The target is the Na+-translocating membrane potential-generating system MpsC domain-containing protein from Stanieria, or possibly one domain of it.

Target sequence: MSNQSINKKALEDILSPKIKSIYKNQLKHQLDNISYYLFERTLIVILEGTVTAPEKILNNHQKICLAKQVRKVIDNAIQPQIRSIIEEAMNVKVIDFLCDTTLESNCTSAIVIFERQKPLNSSI

Starting minibinder sequence: NEIEEEIEELIKKMSKEDLEIMMEMLVYFFFDEEDAEKAIDKVEEKFKKAKGKEEAAAVVIALLKDFIKKNPDEDTLKIILKIMKKVLKQ

The predicted pose of the binder on its target:
């Protein structure tokens, strides 16, 4: 049984406003788009337009290495909040959260691995 | 508050070149992009009049205090602090 269409729309409706709110409230930054891909116990989240003004300013001053360090600061501050939002909205435990940002493509990609859950169906 | 005081102490250690970059970053932490372009011109005029790093630091500290008056998210202040530490290590 495939739940992909239902899970994807439910994910977008629940997750996107909350994730966008983190970037807007803490960084004064508006994301361009958020895409979700769910397969079994793996969720992929693609955030488009995640490079912020501080990073662009550093790039304009030709401080590329520092801009990458600042991106790590931002990702480390935001990643735990995104992880918590996903765990709460999907009522699952996240066992791995791999997140990285490509400044050149202006995208942050997260791979989220859920704890394996076995259905309790021994009497049904 | 302790985070504000720590940020001010870091600002006082920065070169004028780094202070200009930090000033630009702070404007975009305070304002939406549209308003930030207007605010940048006003703050840069004050910064250009600064004679040396001490006056330049005072301009950036004044900008920070205006930000603090708007009751920013504590997570935002923590991010700014960590960014400033990276700037000083360069």
């Amino acid at each position: 049984m495939s739940n992909q269409s239902i899970n994807k729309k439910a994910l977008e409706d629940i997750l996107s406003p909350k994730i966008k709110s983190i970037y807007k409230n803490q960084l004064k930054h508006q994301l361009d788009n958020i895409s979700y891909y769910l397969f079994e116990r793996t969720l992929i989240v693609i955030l488009e337009g995640t490079v912020t003004a501080p990073e662009k300013i550093l790039n304009n001053h030709q401080k590329i290495c520092l801009a990458k360090q600042v991106r790590k600061v931002i990702d480390n501050a935001i990643q735990p909040q995104i992880r918590s939002i996903i765990e709460e909205a999907m009522n699952v435990k996240v066992i791995d959260f791999l997140c990285d940002t490509t400044l050149e493509s202006n995208c942050t990609s997260a791979i989220v691995i859920f704890e394996r859950q076995k259905p309790l169906n021994s009497s049904i | 508050n302790e985070i504000e005081e720590e940020i001010e102490e870091l600002i006082k250690k920065m070169s004028k070149e780094d202070l200009e970059i930090m000033m630009e970053m702070l404007v975009y932490f305070f304002f939406d992009e549209e308003d930030a372009e207007k605010a940048i011109d006003k703050v840069e005029e004050k910064f250009k009049k600064a004679k040396g790093k001490e006056e330049a630091a005072a301009v950036v500290i004044a900008l920070l205090k205006d930000f603090i008056k708007k009751n920013p998210d504590e997570d935002t202040l923590k991010i700014i602090l960590k960014i400033m530490k990276k700037v000083l290590k360069q």

All structures and binding effects described here come from computation, not from measurement.

## Trial 1

Would M25→I/D32→W/I83→L likely compromise the binder's hold on the target? Yes, the predicted hold is far weaker than the starting design's. Binder position 25 keeps target P54 but trades L58 for I57. In a binder loop, W32 rests against target K28, giving up the salt bridge from D32 to target K24. L83 adds target P54 and V73 to its contact with V70. The lost charge pair may matter, but no replacement is tested separately.

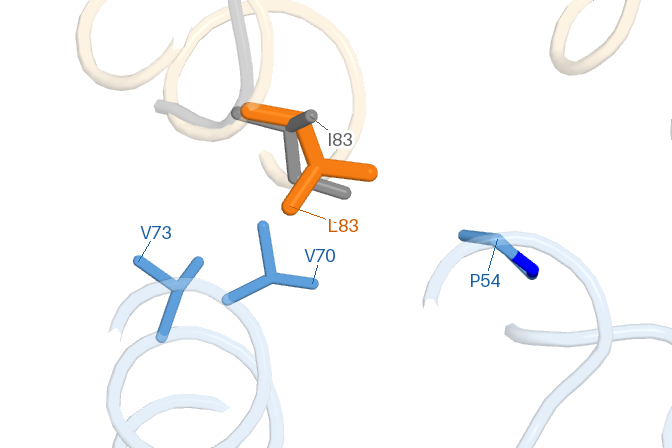
I83→L beside target P54, V70 and V73, with the old side chain in gray, the new one in orange and target residues in blue. Here and below, any dashes link polar atoms that lie close in one sampled model; the discussion ignores those that don't recur across predictions.

## Trial 2

If the binder carried E24→I, would its binding get stronger? No, it is predicted to weaken greatly. In the binder's second helix, E24 lies against target I57 and hydrogen bonds to target H61. Isoleucine keeps the nonpolar contact but cannot form that bond, and binder I21 also loses touch with H61. This edge of the site seems to suit a polar tip.

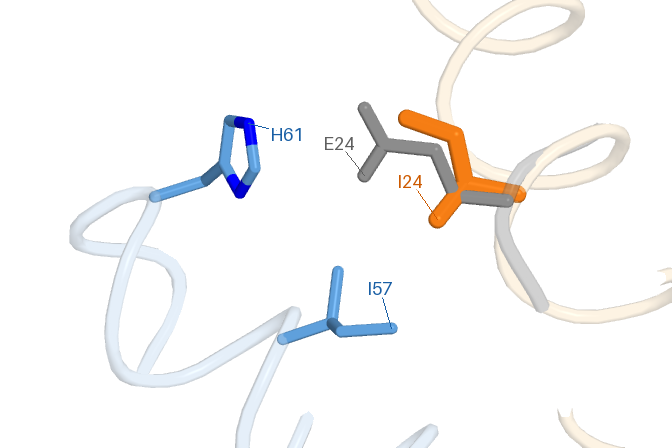
E24→I with target I57 and H61.

## Trial 3

Is binding lost with F29→L/F31→V/Q90→N? No, it is predicted to be roughly preserved. Binder L29 covers target P54 as phenylalanine did, and position 31 still only grazes target K28. N90 keeps target L66 and adds a hydrogen bond to Q69, while the bonds from binder E24 to target H61 and binder T76 to the backbone of target Q26 disappear. Gains and losses may cancel, and the starting design stays.

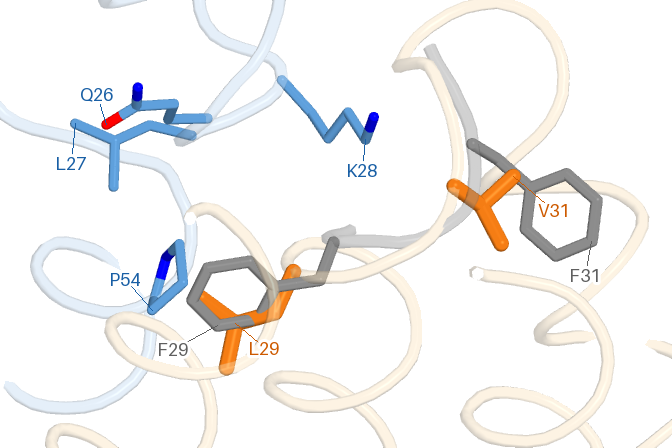
F29→L and F31→V with target Q26, L27, K28 and P54.

## Trial 4

Does F29→Y/F30→V/V87→Y bring about stronger binding than that of the best design so far? No, modelled binding weakens. Binder Y29 keeps target P54, reaches L27 and T52, and hydrogen bonds to T52. Binder Y87 settles against target K63 and L66, where valine only brushed L66, and position 30 stays marginal. The interface gains contacts, so they do not explain the decline.

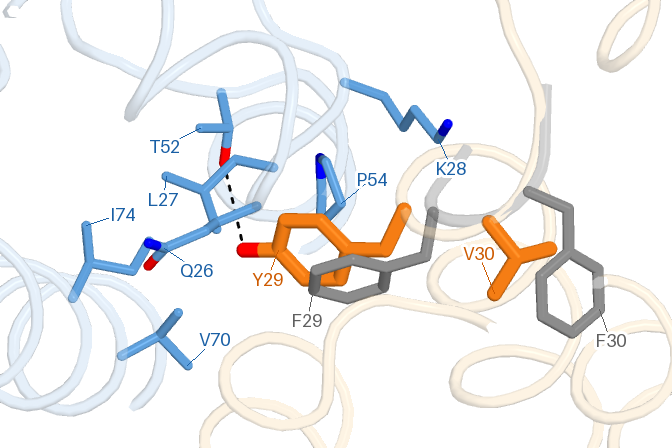
F29→Y and F30→V with target Q26, L27, K28, T52, P54, V70 and I74.

## Trial 5

Would Y28→L hurt how this binder sticks to the target? Yes, it is predicted to hurt badly. From the second helix, binder Y28 spans target A53 and I57, whereas leucine reaches only I57. A flat ring may cover the surface around the small alanine better than a branched side chain can.

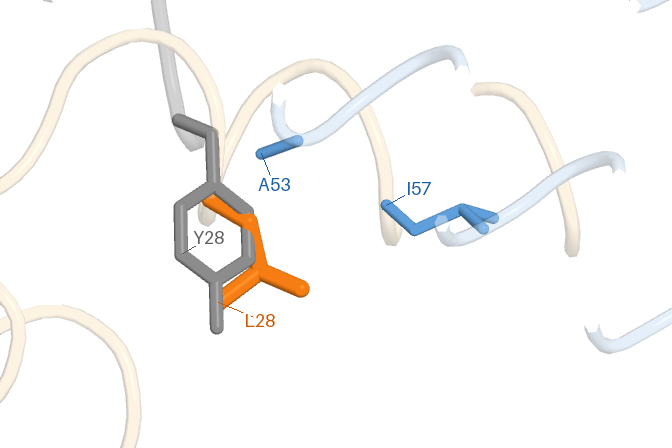
Y28→L with target A53 and I57.

## Trial 6

Is E24→L/M25→L/K86→R likely to compromise the binder's hold? Yes, the computed hold loosens sharply. Binder L25 retains target P54 and L58, and R86 stays on target V73. The clearest change is at binder position 24, where leucine makes no hydrogen bond and scarcely meets target I57 or H61. Binder I21 again leaves H61. The resemblance to E24→I points to position 24, though the other replacements may contribute.

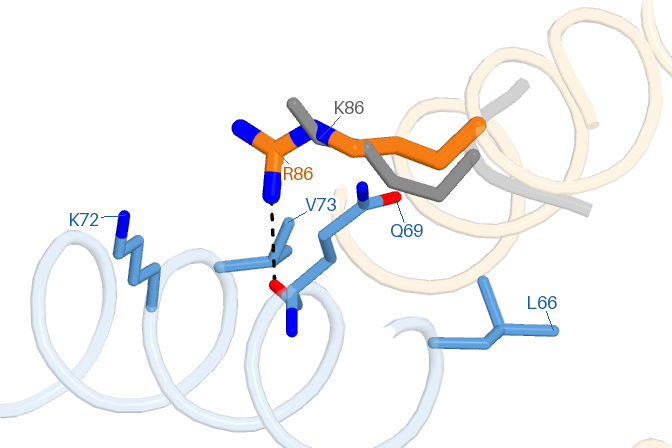
K86→R with target L66, Q69, K72 and V73.

## Trial 7

With I79→A, would the binder bind more strongly? No, predicted binding is far weaker. I79, in the binder's fifth helix, fits against the nonpolar target residues L27 and A77. With alanine there, the complex has no reliable modelled arrangement. A lone methyl group probably leaves too much of this hydrophobic patch unfilled.

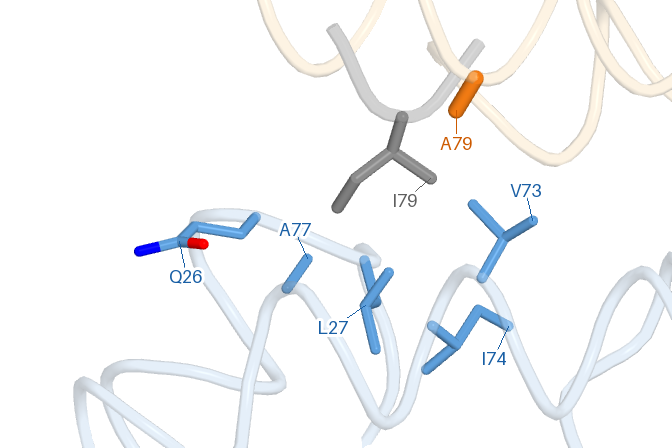
I79→A with target Q26, L27, V73, I74 and A77.

## Trial 8

Does the binder lose binding with E17→P/Y28→F/I79→L? Yes, a steep decline is predicted. Binder P17 gives up glutamate's faint contact with target K63, and proline may disturb the second helix. F28 keeps target A53 and I57. L79 stays on target L27 but shifts from A77 to V73 and I74. Helix strain, the missing tyrosine hydroxyl or the shifted packing could each be responsible.

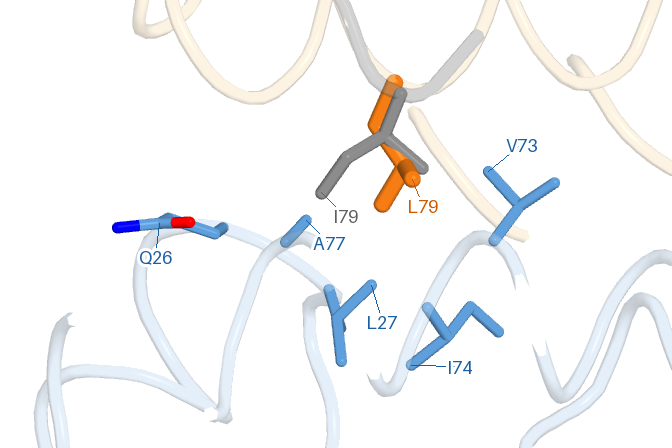
I79→L with target Q26, L27, V73, I74 and A77.

## Trial 9

Does I79→R give stronger binding than the best design so far? No, binding is expected to weaken greatly. The binder's contacts from I79 to target L27 and A77 give way to an uncertain placement on the target. Arginine has ample bulk, but its charge is probably a poor match for this patch. Together with the alanine result, this suggests that both size and nonpolar character matter.

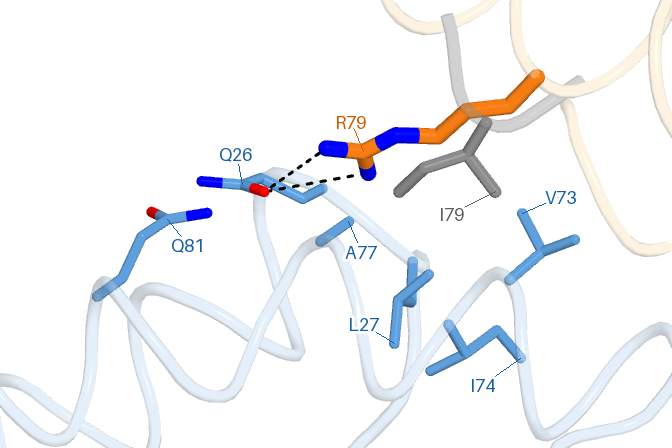
I79→R with target Q26, L27, V73, I74, A77 and Q81.

## Trial 10

Would M25→Y/Y28→H/F29→L hurt the binder's grip? Yes, the predicted damage is large. The original side chains together cover target A53, P54, I57 and L58, and the variant cannot be placed with confidence. Since F29→L was tolerated in the combination of trial 3, suspicion falls more on the other replacements. A rigid tyrosine might not fit where flexible methionine lies, but that is untested alone.

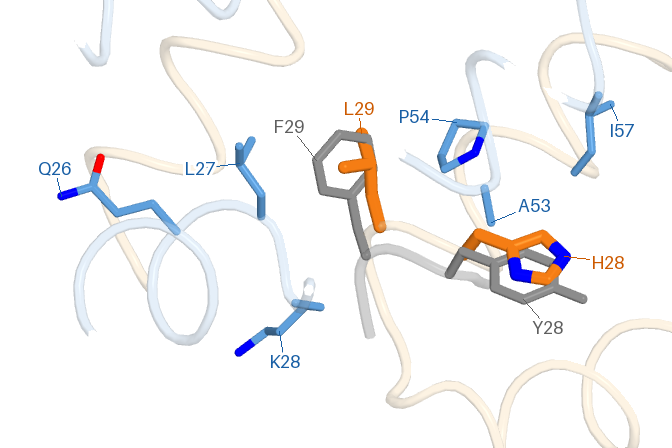
Y28→H and F29→L with target Q26, L27, K28, A53, P54 and I57.

## Trial 11

Would I83→E likely compromise the hold on the target? Yes, and severely, according to the prediction. Binder I83 sits one helical turn from I79 and presses on target V70. Glutamate leaves no dependable model of the complex, probably because burying a carboxylate against valine costs it water without supplying a charged partner.

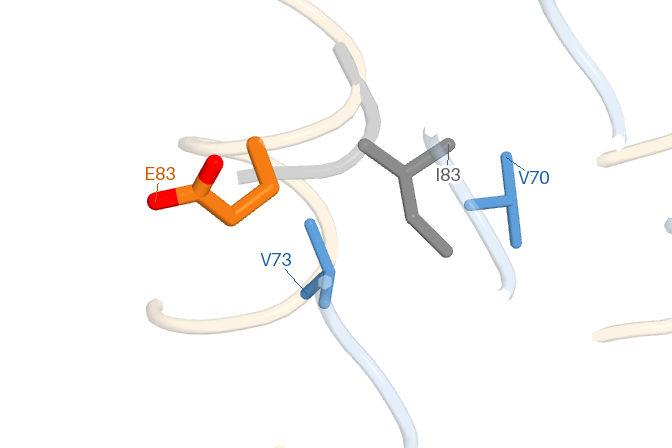
I83→E with target V70 and V73.

## Trial 12

If the binder carried I21→L, would binding get stronger? Yes, it is predicted to strengthen. In the second helix, leucine keeps isoleucine's contacts with target H61 and K63 and also reaches L58, perhaps because it branches farther from the backbone. Elsewhere, binder Y28 gains target P54 and binder D75 hydrogen bonds to target Q26, while binder Q90 leaves target L66. The replacement is carried forward in the new best design so far.

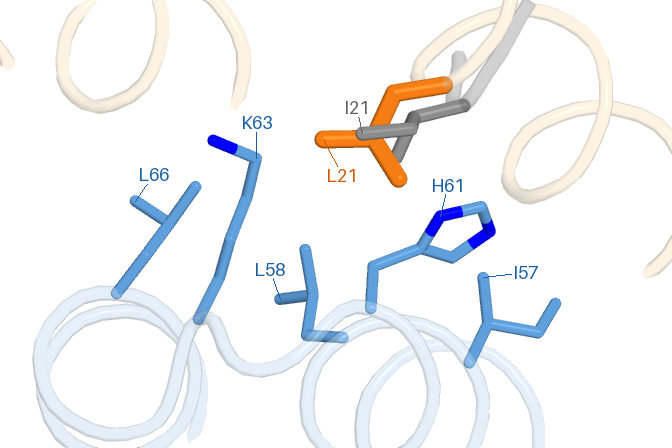
I21→L with target I57, L58, H61, K63 and L66.

## Trial 13

Is binding lost with E24→D/F29→Q/F30→E? Yes, computed binding falls far below that of the best design so far, and the binder's position becomes uncertain. Aspartate keeps the charge of binder E24 but may be too short to span target I57 and H61. Glutamine puts a polar group where F29 covered target P54, and E30 replaces a ring that only skimmed target K28. Their separate effects are unknown.

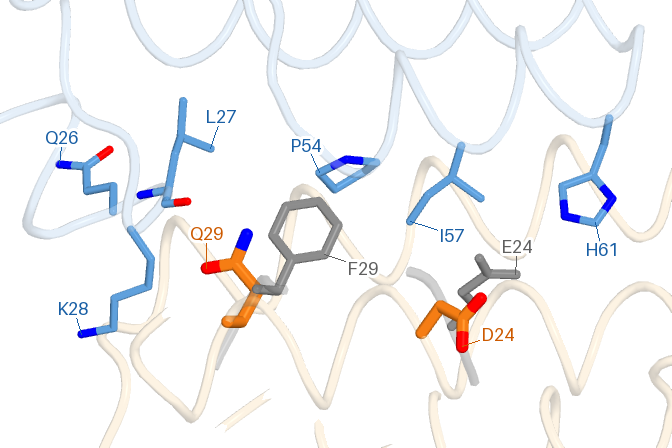
E24→D and F29→Q, with the variant laid onto the earlier design's pose, beside target Q26, L27, K28, P54, I57 and H61.

## Trial 14

Does E2→K/L21→I/F29→L bring about stronger binding than that of the best design so far? Yes, stronger binding is predicted. Binder position 2, in the first helix, has no steady target contact either way. Restoring I21 gives up target L58 but keeps H61 and K63. L29 adds target L27 to P54, and binder M25 picks up target I57 as Y28 leaves I57 and P54. Leucine at 29 may fit this nonpolar surface well, but no replacement can be credited alone. All three are carried forward.

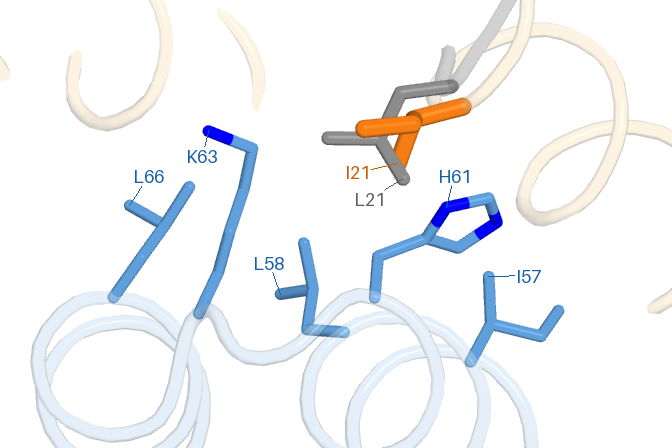
L21→I with target I57, L58, H61, K63 and L66.

## Trial 15

Would F31→V hurt how the binder sticks? Yes, it is predicted to hurt. Either side chain at this binder loop position hardly reaches target K28, so the effect may be indirect. Binder E24 loses its hydrogen bond to target H61, L29 leaves target L27, and I21 leaves target K63. A new salt bridge from binder D18 to K63 and wider packing by Y28 apparently do not compensate. The combination in trial 3 included the same replacement with no net predicted loss, so context seems to matter.

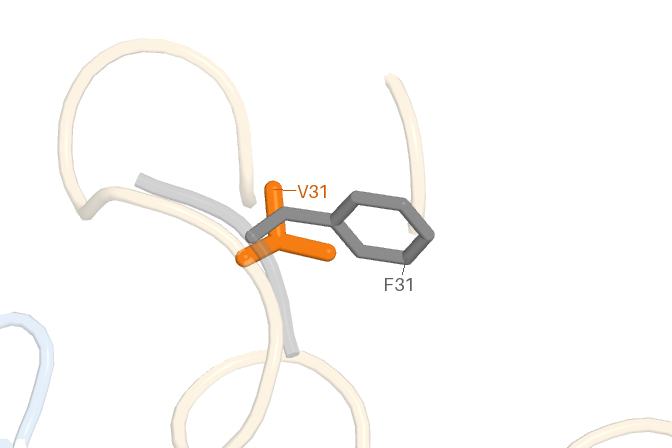
F31→V, with no target residue close enough to be drawn.

## Trial 16

Would Y28→H/K86→V/V87→I likely compromise the hold? Unlikely; the predicted hold stays about the same. Binder H28 covers target A53 as tyrosine did, which fits the idea that a ring suits this spot. V86 keeps target Q69 but loses V73, position 87 still only brushes target L66, and binder I83 gains target P54. With no clear advantage, these replacements are not kept.

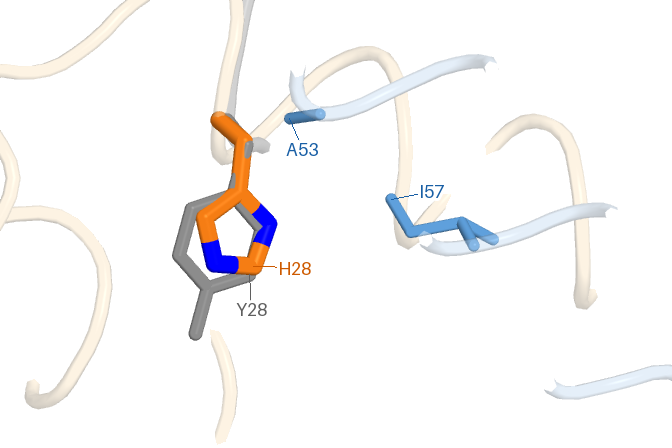
Y28→H with target A53 and I57.

## What the predictions favor

The best design overall comes from trial 14. It differs from the start by E2→K/F29→L and is predicted to bind more strongly, with a confidently modelled interface.

Final sequence: NKIEEEIEELIKKMSKEDLEIMMEMLVYLFFDEEDAEKAIDKVEEKFKKAKGKEEAAAVVIALLKDFIKKNPDEDTLKIILKIMKKVLKQ

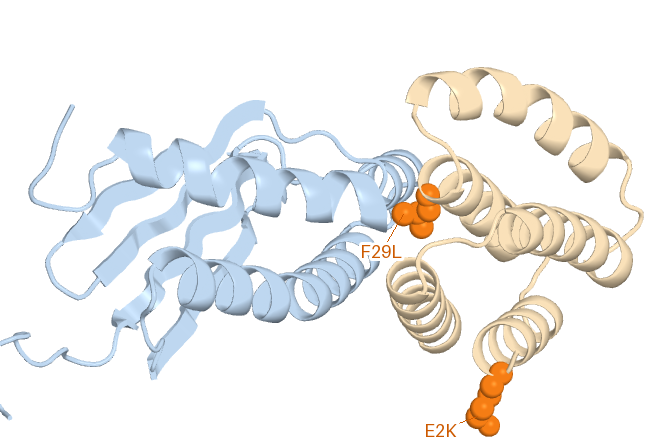
The final complex, with the target in pale blue, the binder in pale orange and side chains that differ from the start as orange spheres.

The predictions favor a largely nonpolar face built from the binder's second and fifth helices. In the fifth, I79 covers target L27 and A77, and I83 covers target V70. These positions appear to need substantial hydrophobic side chains. Beside them, binder D75 and T76 hydrogen bond to target Q26.

In the second helix, the favored side chains are isoleucine or leucine at 21 against target H61 and K63, methionine at 25 across target P54, I57 and L58, and leucine at 29 on target L27 and P54. Position 28 seems to suit a ring over target A53, with tyrosine the best supported. Position 24 favors glutamate, which can both lie along target I57 and hydrogen bond to H61.

The predictions argue against charge at 79 or 83, alanine at 79, leucine at 28 and a purely nonpolar side chain at 24. They also caution against trimming F31 despite its slight contact, and against assuming that extra contacts will make the predicted binding tighter.